Scientist: The target is a carrier domain-containing protein from Sphingobacteriaceae: MTIKEALTTKAENLSLSSAKVELALYEANFDGATEYNAELQGMQLDLVYVTLLLESISVSEVREDDVSIKFTSDLKGIVSAIMRKWGLVDPFAPARPTVKQKQIW

The starting nanobody, numbered sequentially along its chain, is: QVQLVESGGGLVQTGDSLRLSCAASGRTSSINIMGWFRQAPGKERELVAAILWRFGNTYYADFAKGRFTISRDNAKNMLYLRMSSLKPEDTAVYYCAAAKNNSGNTSESDYDYWGQGTQVTVSS

Modelled complex:
């Protein structure tokens, strides 16, 4: 599969347009037509998906009804899982003391 | 605008180890992925190993797994390939390569910058 197909599949829950997927890849310095290799592109493509999730969370938190609260809670869970997968700081976890933190790009 | 210069090749015997080095210079801040390719006489150039320049995640061709180690030193702009348990079929010209975007993979067409290569010859 191509890198564009991989991101489209990862982000199916966000119902993104093809143009939005292409823009996200372009801003992350990906050629979406290139063959996807999970060992080389998996981490950074997951981080593109996290960016898209955070955008969706921000838009949905303007509404405070039960449907919006459930939806944003589900998306926050996905962000947390991805960040833990790569050993990165989870923005929705309780804060804890750290001397050094891993930076992401 | 990136220059790559390999070194460390030579003639060795079966079972020996060898470390290749690649010095990168120029606009090295534009590099996202680096790799080692090899080309034996009469064969196509093939990926040996690749590394995410900033993050250090690695990829190895099947023939390299367990025998070869790719590493880098970002402060010195150096890429390395440590080859152990060398076999005659590892005889090839080894090339250092760099890709500007995050889509660099196993194809030589994915890479934008190339060194001139260093010969590795493994005798029986």
């Amino acid at each position: 599969m191509t890198i564009k197909e991989a991101l489209t599949t990862k982000a199916e829950n966000l119902s993104l347009s093809s143009a939005k997927v292409e823009l996200a890849l372009y801003e992350a310095n990906f050629d979406g037509a290139t063959e996807y290799n999970a060992e080389l592109q998996g981490m950074q493509l997951d981080l593109v998906y996290v960016t898209l999730l955070l955008e969706s969370i921000s838009v949905s938190e303007v509404r405070e009804d039960d449907v919006s609260i459930k939806f944003t809670s589900d998306l926050k869970g996905i962000v947390s899982a991805i960040m833990r997968k790569w050993g990165l700081v989870d923005p929705f976890a309780p804060a804890r003391p750290t001397v050094k933190q891993k930076q992401i790009w | 605008q990136v220059q790559l210069v390999e070194s460390g090749g030579g003639l060795v015997q079966t079972g020996d180890s060898l470390r290749l080095s690649c010095a990168a210079s120029g606009r090295t801040s534009s590099i996202n992925i680096m790799g080692w390719f090899r080309q034996a006489p009469g064969k196509e150039r093939e990926l040996v190993a690749a590394i995410l320049w900033r993050f250090g995640n690695t990829y190895y061709a099947d023939f390299a797994k367990g025998r070869f180690t790719i590493s880098r030193d970002n402060a010195k702009n150096m890429l390395y390939l440590r080859m152990s348990s060398l076999k005659p079929e590892d005889t090839a010209v080894y090339y250092c390569a760099a890709a500007k975007n995050n889509s660099g993979n196993t194809s030589e067409s994915d890479y934008d910058y190339w060194g001139q290569g260093t010969q590795v010859t493994v005798s029986s």

Colleague: All structures and binding outcomes here are computed predictions, not measurements.

Scientist: If the binder's N102→L mutant were made, would it lose grip on the target?

Colleague: Yes, its predicted grip loosens sharply. In CDR3, N102 hydrogen-bonds to target Q44 and the backbone of A28 and N29, and rests against F30. Leucine has no polar group to offer, and the mutant has no reliable placement on the target. The starting design remains the baseline.

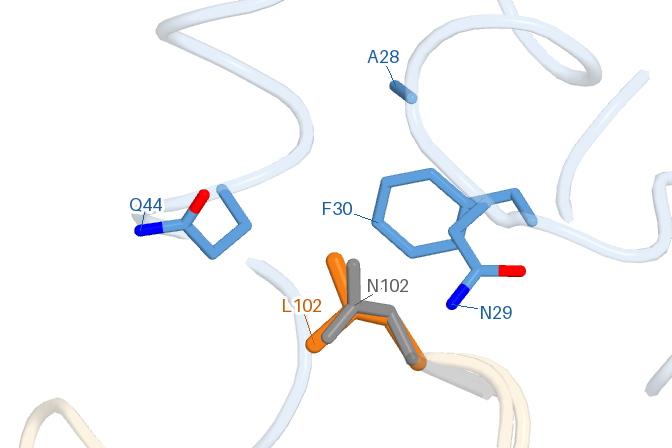
N102→L, with the old side chain gray, the new one orange, and target A28, N29, F30 and Q44 blue. The close-ups each come from a single predicted structure, whose polar contacts are dashed; the text goes by what most predictions agree on, which may be fewer bonds.

Scientist: Sort I33→V, in CDR1, into one of three bins: stronger binder, weaker binder, or no change.

Colleague: A much weaker binder, as modelled, with no dependable pose. I33 has no consistent contact with the target, so contacts don't explain why removing one carbon costs so much.

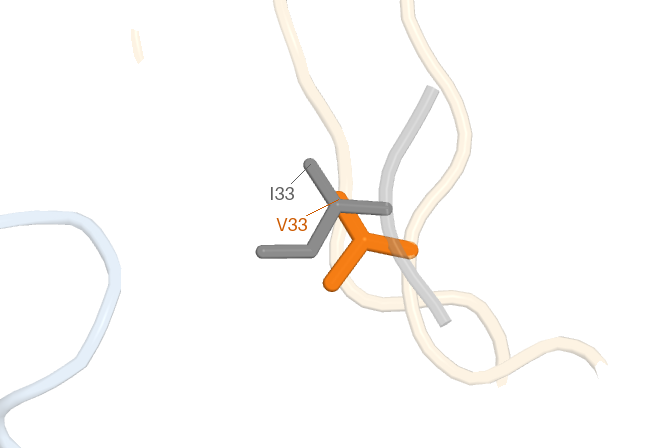
I33→V, with no target residue near enough to draw.

Scientist: What's the likely effect of N57→T in CDR2?

Colleague: Likely a loss in predicted binding. N57 only grazes target E39, M43 and W86, yet the branched threonine leaves the pose uncertain. Such faint contacts give little explanation.

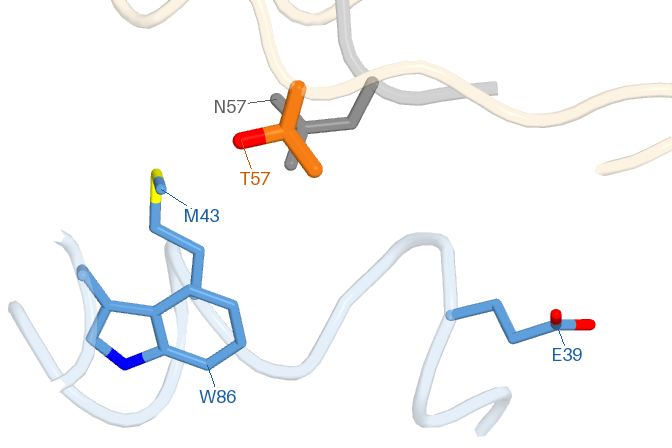
N57→T beside target E39, M43 and W86.

Scientist: Should R54→M with F55→Y and S103→K be considered a gain-of-binding mutant?

Colleague: No, it is predicted to lose binding heavily, without a trustworthy pose. In CDR2, R54 has no regular partner, while F55 lies against target M43 and Q44. In CDR3, S103 touches target T34 and hydrogen-bonds to the D31 backbone. A long lysine may not fit there, but the three effects aren't separated.

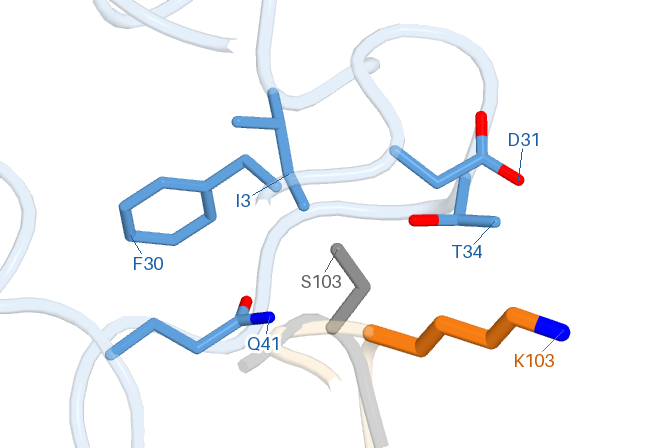
S103→K among target I3, F30, D31, T34 and Q41.

Scientist: Would Y59→P loosen the grip?

Colleague: Yes, the modelled grip loosens greatly. This CDR2 tyrosine covers target N37, E39 and L40, where a loop meets a helix. Proline removes the aromatic surface and constrains the backbone, and either could explain why no clear pose emerges.

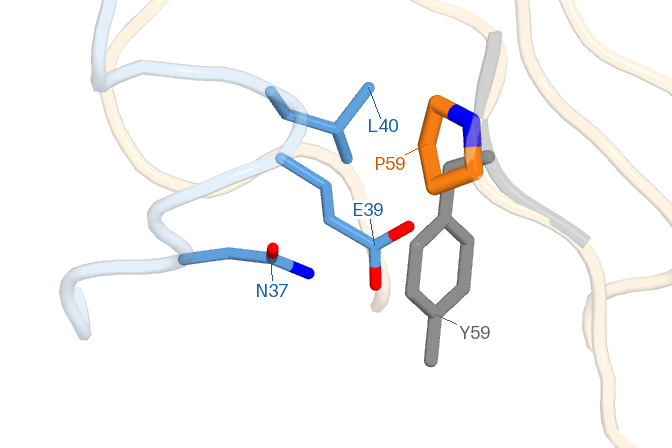
Y59→P laid onto the earlier design's pose, near target N37, E39 and L40.

Scientist: Which bin takes A50→E, L52→I and R54→K together: stronger, weaker, or unchanged?

Colleague: Far weaker in the prediction, with an unresolved placement. Binder A50 and L52 both press against target L40, whereas R54 makes no lasting contact. A charged glutamate beside that hydrophobic leucine is a plausible problem, though the other substitutions may contribute.

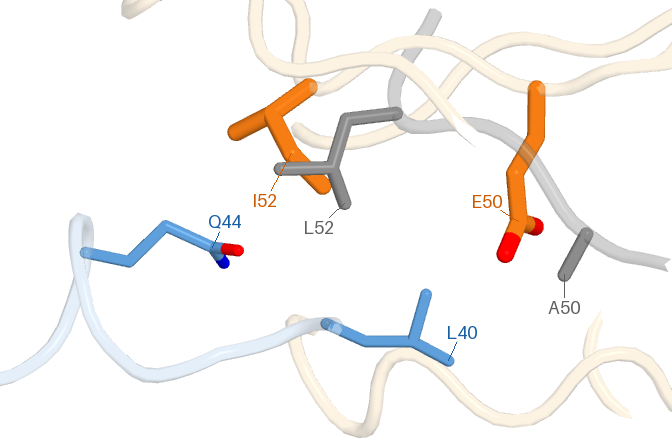
L52→I and A50→E near target L40 and Q44.

Scientist: What's the likely effect of combining L52→N, N101→I and G104→S?

Colleague: A predicted gain in binding, and this mutant becomes the baseline. Binder position 52 trades packing against target L40 for hydrogen bonds to its backbone and to Q44. In CDR3, I101 keeps the contact with target N29 and adds D31. The backbone at binder position 104 switches its hydrogen bonding from target Q41 to T34 and N37, and the serine meets E35.

Elsewhere, binder I33 and N57 now reach target L40, and F55 reaches target L47, while binder K100, S103 and N105 lose hydrogen bonds to target N29, D31 and E35, respectively. The interface seems to shift toward the helix, but no single substitution can take the credit.

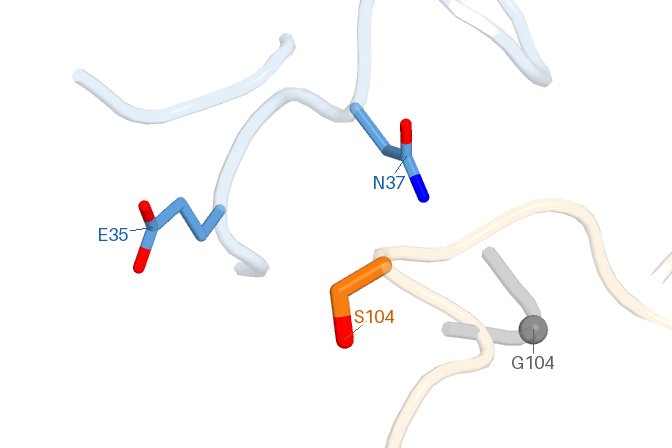
G104→S near target E35 and N37, with the old binder laid onto the new pose.

Scientist: On this baseline, does N102→L count as a gain?

Colleague: No, predicted binding is about the same. Leucine keeps the backbone pairing with target N29 and D31 and lies against F30 and Q44, but gives up asparagine's side-chain hydrogen bonds. Binder I101 also slips off target N29, and N105 off target L40. The backbone pairing, now extending to D31, may make leucine tolerable here. The baseline keeps N102.

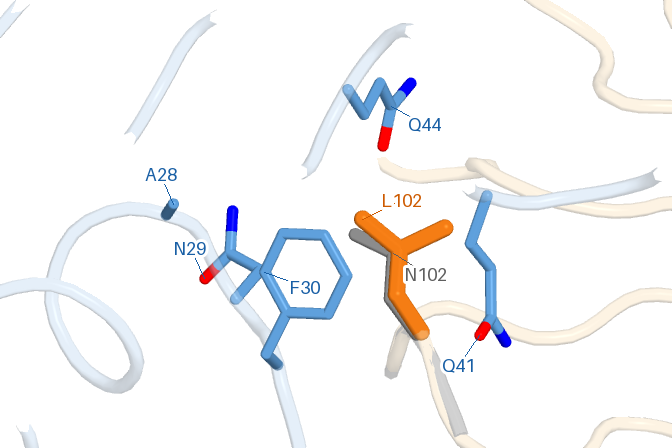
N102→L among target A28, N29, F30, Q41 and Q44.

Scientist: Would an N32→Q mutant lose grip?

Colleague: No, its grip is expected to tighten, and Q32 joins the baseline. This CDR1 asparagine only brushes target N29 and Q44. Glutamine carries the same amide one carbon farther out, which apparently lets it settle against N29.

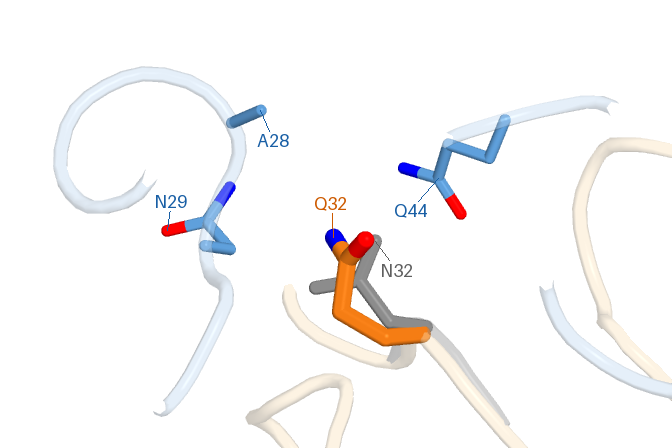
N32→Q beside target A28, N29 and Q44.

Scientist: Sort Y59→N with N102→R and N105→Y: stronger, weaker, or no change?

Colleague: Much weaker, by prediction, with no credible pose. The mutant removes the ring covering target N37, E39 and L40, and puts a bulky charge into the hydrogen-bonded site by target A28 and Q44. It also enlarges CDR3's N105, which touches target L40 and hydrogen-bonds to Q41. Lost packing and crowding could both matter.

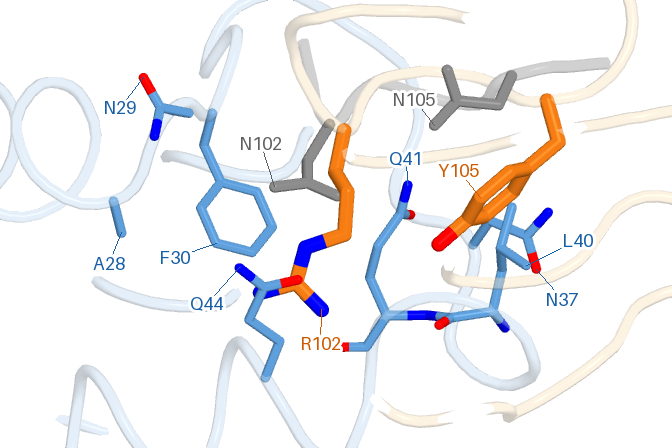
N102→R and N105→Y laid onto the earlier design's pose, with target residues including N29, L40, Q41 and Q44.

Scientist: What's the likely effect of N57→T on the current baseline?

Colleague: A gain in computed binding, so T57 is carried forward. Where asparagine rests against target L40, threonine hydrogen-bonds to that residue's backbone and contacts M43, a pairing that suits its hydroxyl and methyl groups. Binder N52 and N102 gain hydrogen bonds to target Q41 while losing side-chain bonds to the L40 and N29 backbones, respectively. The same substitution hurts the starting design, so its value probably depends on how CDR2 sits against the helix.

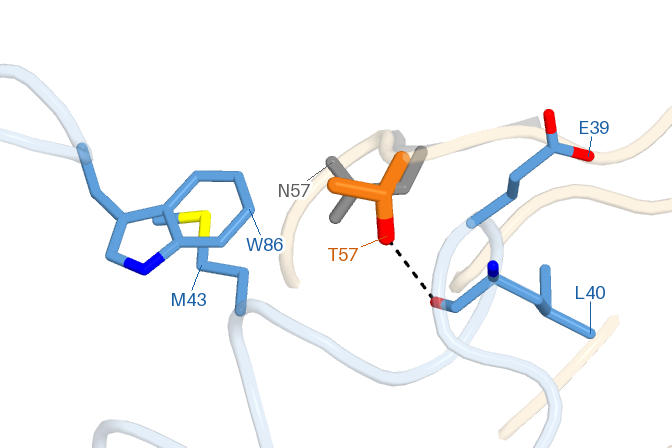
N57→T with target E39, L40, M43 and W86.

Scientist: Should N105→S be considered a gain-of-binding substitution?

Colleague: No, predicted binding drops steeply. Serine loses the hydrogen bond to target Q41 and only skims L40, suggesting that it is too short for the job. Binder T57 gains packing with target L40, but Y59 loses it, and binder N52 and N102 lose hydrogen bonds to target Q41 and A28, respectively.

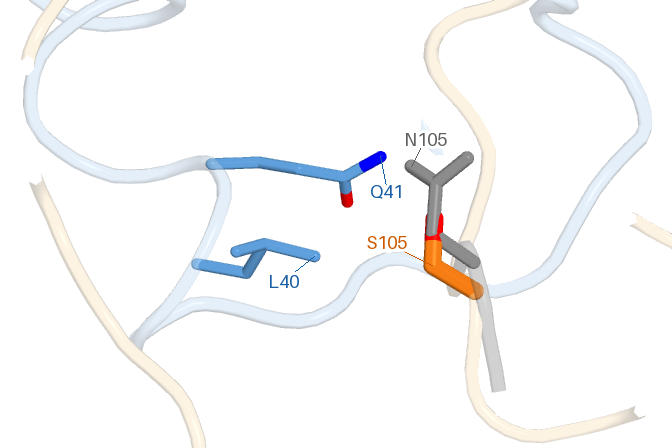
N105→S beside target L40 and Q41.

Scientist: Would F55→Y cost the binder any grip?

Colleague: No, the modelled grip stays about the same. Either ring lies across target M43, Q44 and L47 on the helix, and the added hydroxyl finds no hydrogen-bond partner on the target. F55 stays.

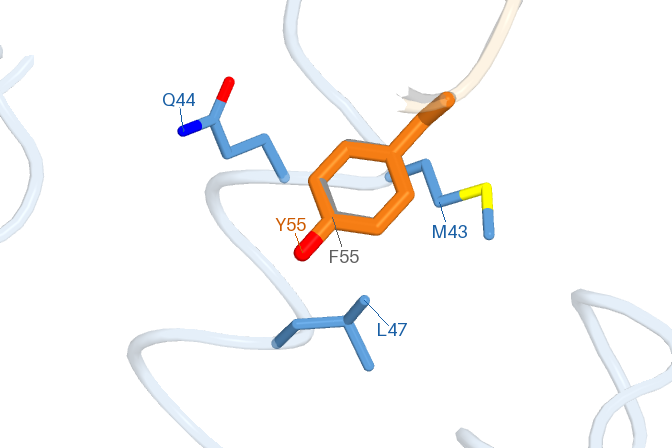
F55→Y against target M43, Q44 and L47.

Scientist: With binder Q32 and T57 in place, is N102→L stronger, weaker, or unchanged?

Colleague: Weaker, as predicted. Leucine preserves the backbone pairing with target N29 and D31 and contacts N29, F30, Q41 and Q44. However, it cannot make asparagine's hydrogen bonds to target A28, Q41 and Q44. Setting a bulky nonpolar group among those polar partners may be the cost.

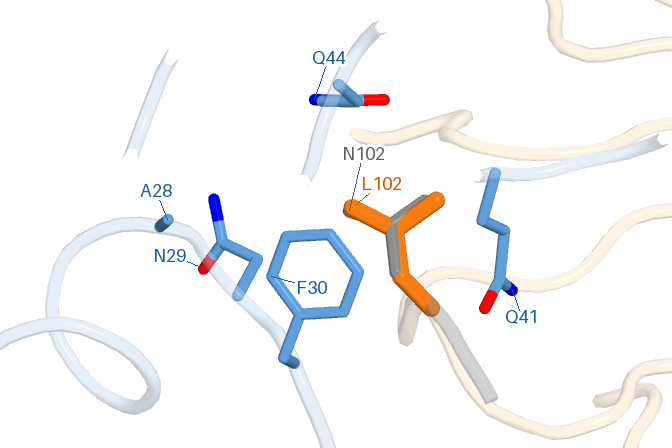
N102→L surrounded by target A28, N29, F30, Q41 and Q44.

Scientist: What's the likely effect of N102→G?

Colleague: Likely no real change in predicted binding, so N102 stays. Glycine loses the side-chain contacts but retains the backbone pairing with target N29 and D31, and binder S104 gains a backbone hydrogen bond to target E35. This suggests that the main chain matters most here, and that leucine's penalty involves its bulk as well as missing bonds.

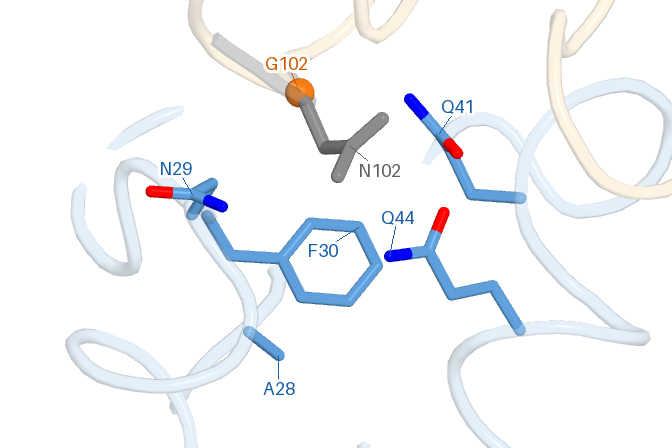
N102→G among target A28, N29, F30, Q41 and Q44.

Scientist: Is I33→D with T57→N and T58→I a gain-of-binding mutant?

Colleague: No, it shows a large predicted loss and no settled pose. Aspartate puts a charge where I33 meets target L40, and T57→N undoes the favorable substitution beside target L40 and M43. Binder T58 only brushes target E39 and L40. The first two are plausible causes, but their shares are unknown.

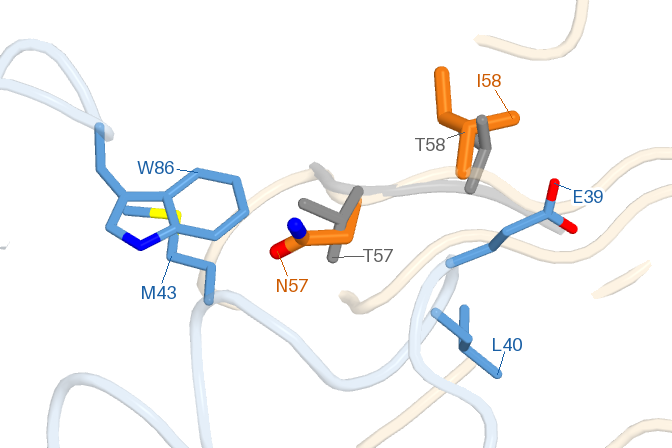
T57→N and T58→I near target E39, L40, M43 and W86.

Scientist: Would a mutant with N52→R, Y59→I and S103→G lose grip?

Colleague: Yes, its computed grip loosens severely, and its placement becomes unreliable. Arginine may be too long to replace N52's hydrogen bonds to target Q41 and Q44. Isoleucine lacks Y59's broad ring, and glycine removes the side chain of S103, which touches target T34 and bonds through its backbone to Q41. Any of these could contribute.

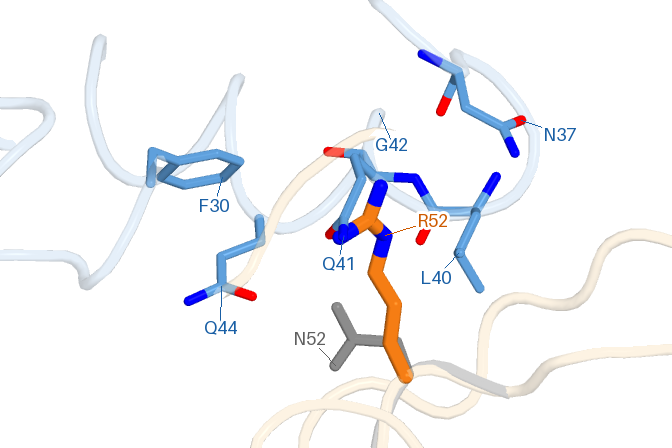
N52→R laid onto the earlier design's pose, with target residues including L40, Q41 and Q44.

Scientist: Which bin fits S104→G: stronger, weaker, or no change?

Colleague: A weaker binder in the prediction. Glycine keeps the backbone hydrogen bond to target N37 but loses the contact with E35. This isolated reversal supports keeping serine, perhaps for that packing or because it makes the loop less flexible.

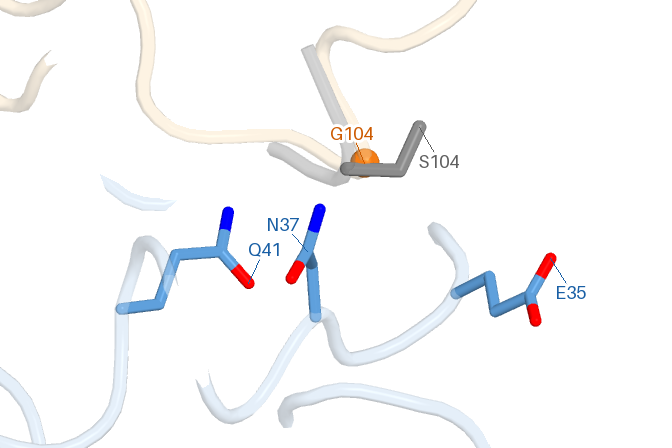
S104→G beside target E35, N37 and Q41.

Scientist: Which design comes out best overall?

Colleague: The one carrying N32→Q, L52→N, N57→T, N101→I and G104→S. It has a confidently modelled interface and is predicted to bind far better than the start: QVQLVESGGGLVQTGDSLRLSCAASGRTSSIQIMGWFRQAPGKERELVAAINWRFGTTYYADFAKGRFTISRDNAKNMLYLRMSSLKPEDTAVYYCAAAKINSSNTSESDYDYWGQGTQVTVSS

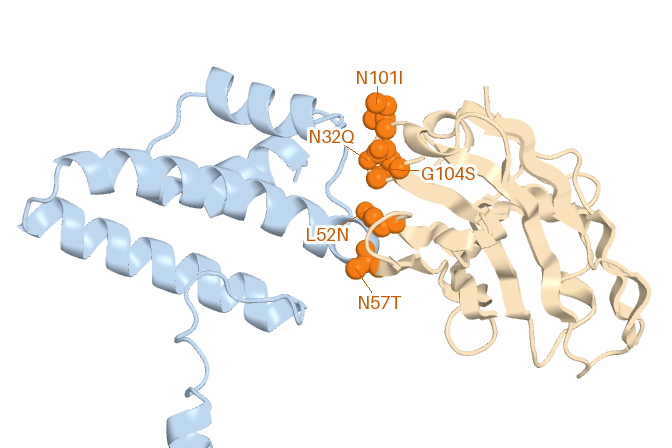
The final complex, with the target pale blue, the binder pale orange, and side chains that differ from the start as orange spheres.

Scientist: What does this target want from a binder?

Colleague: The predictions favor packing around target L40, supplied by hydrophobic I33, small A50 and aromatic Y59 on the binder. Binder position 55 takes either phenylalanine or tyrosine over target M43, Q44 and L47. Compact polar side chains supply hydrogen bonds to the helix: binder N52 to target Q41 and Q44, N105 to Q41, and, in the improved background, T57 to the L40 backbone.

Along the target's loop, they favor binder Q32 reaching N29, small serines at 103 and 104 against T34 and E35, and asparagine or glycine at 102, pairing with the backbone of N29 and D31.

On the binder, they argue against valine at 33, proline at 59, leucine at 102, glycine at 104 and serine at 105. New charges at 33, 50, 52, 102 or 103 also look risky, though that evidence comes only from combined substitutions.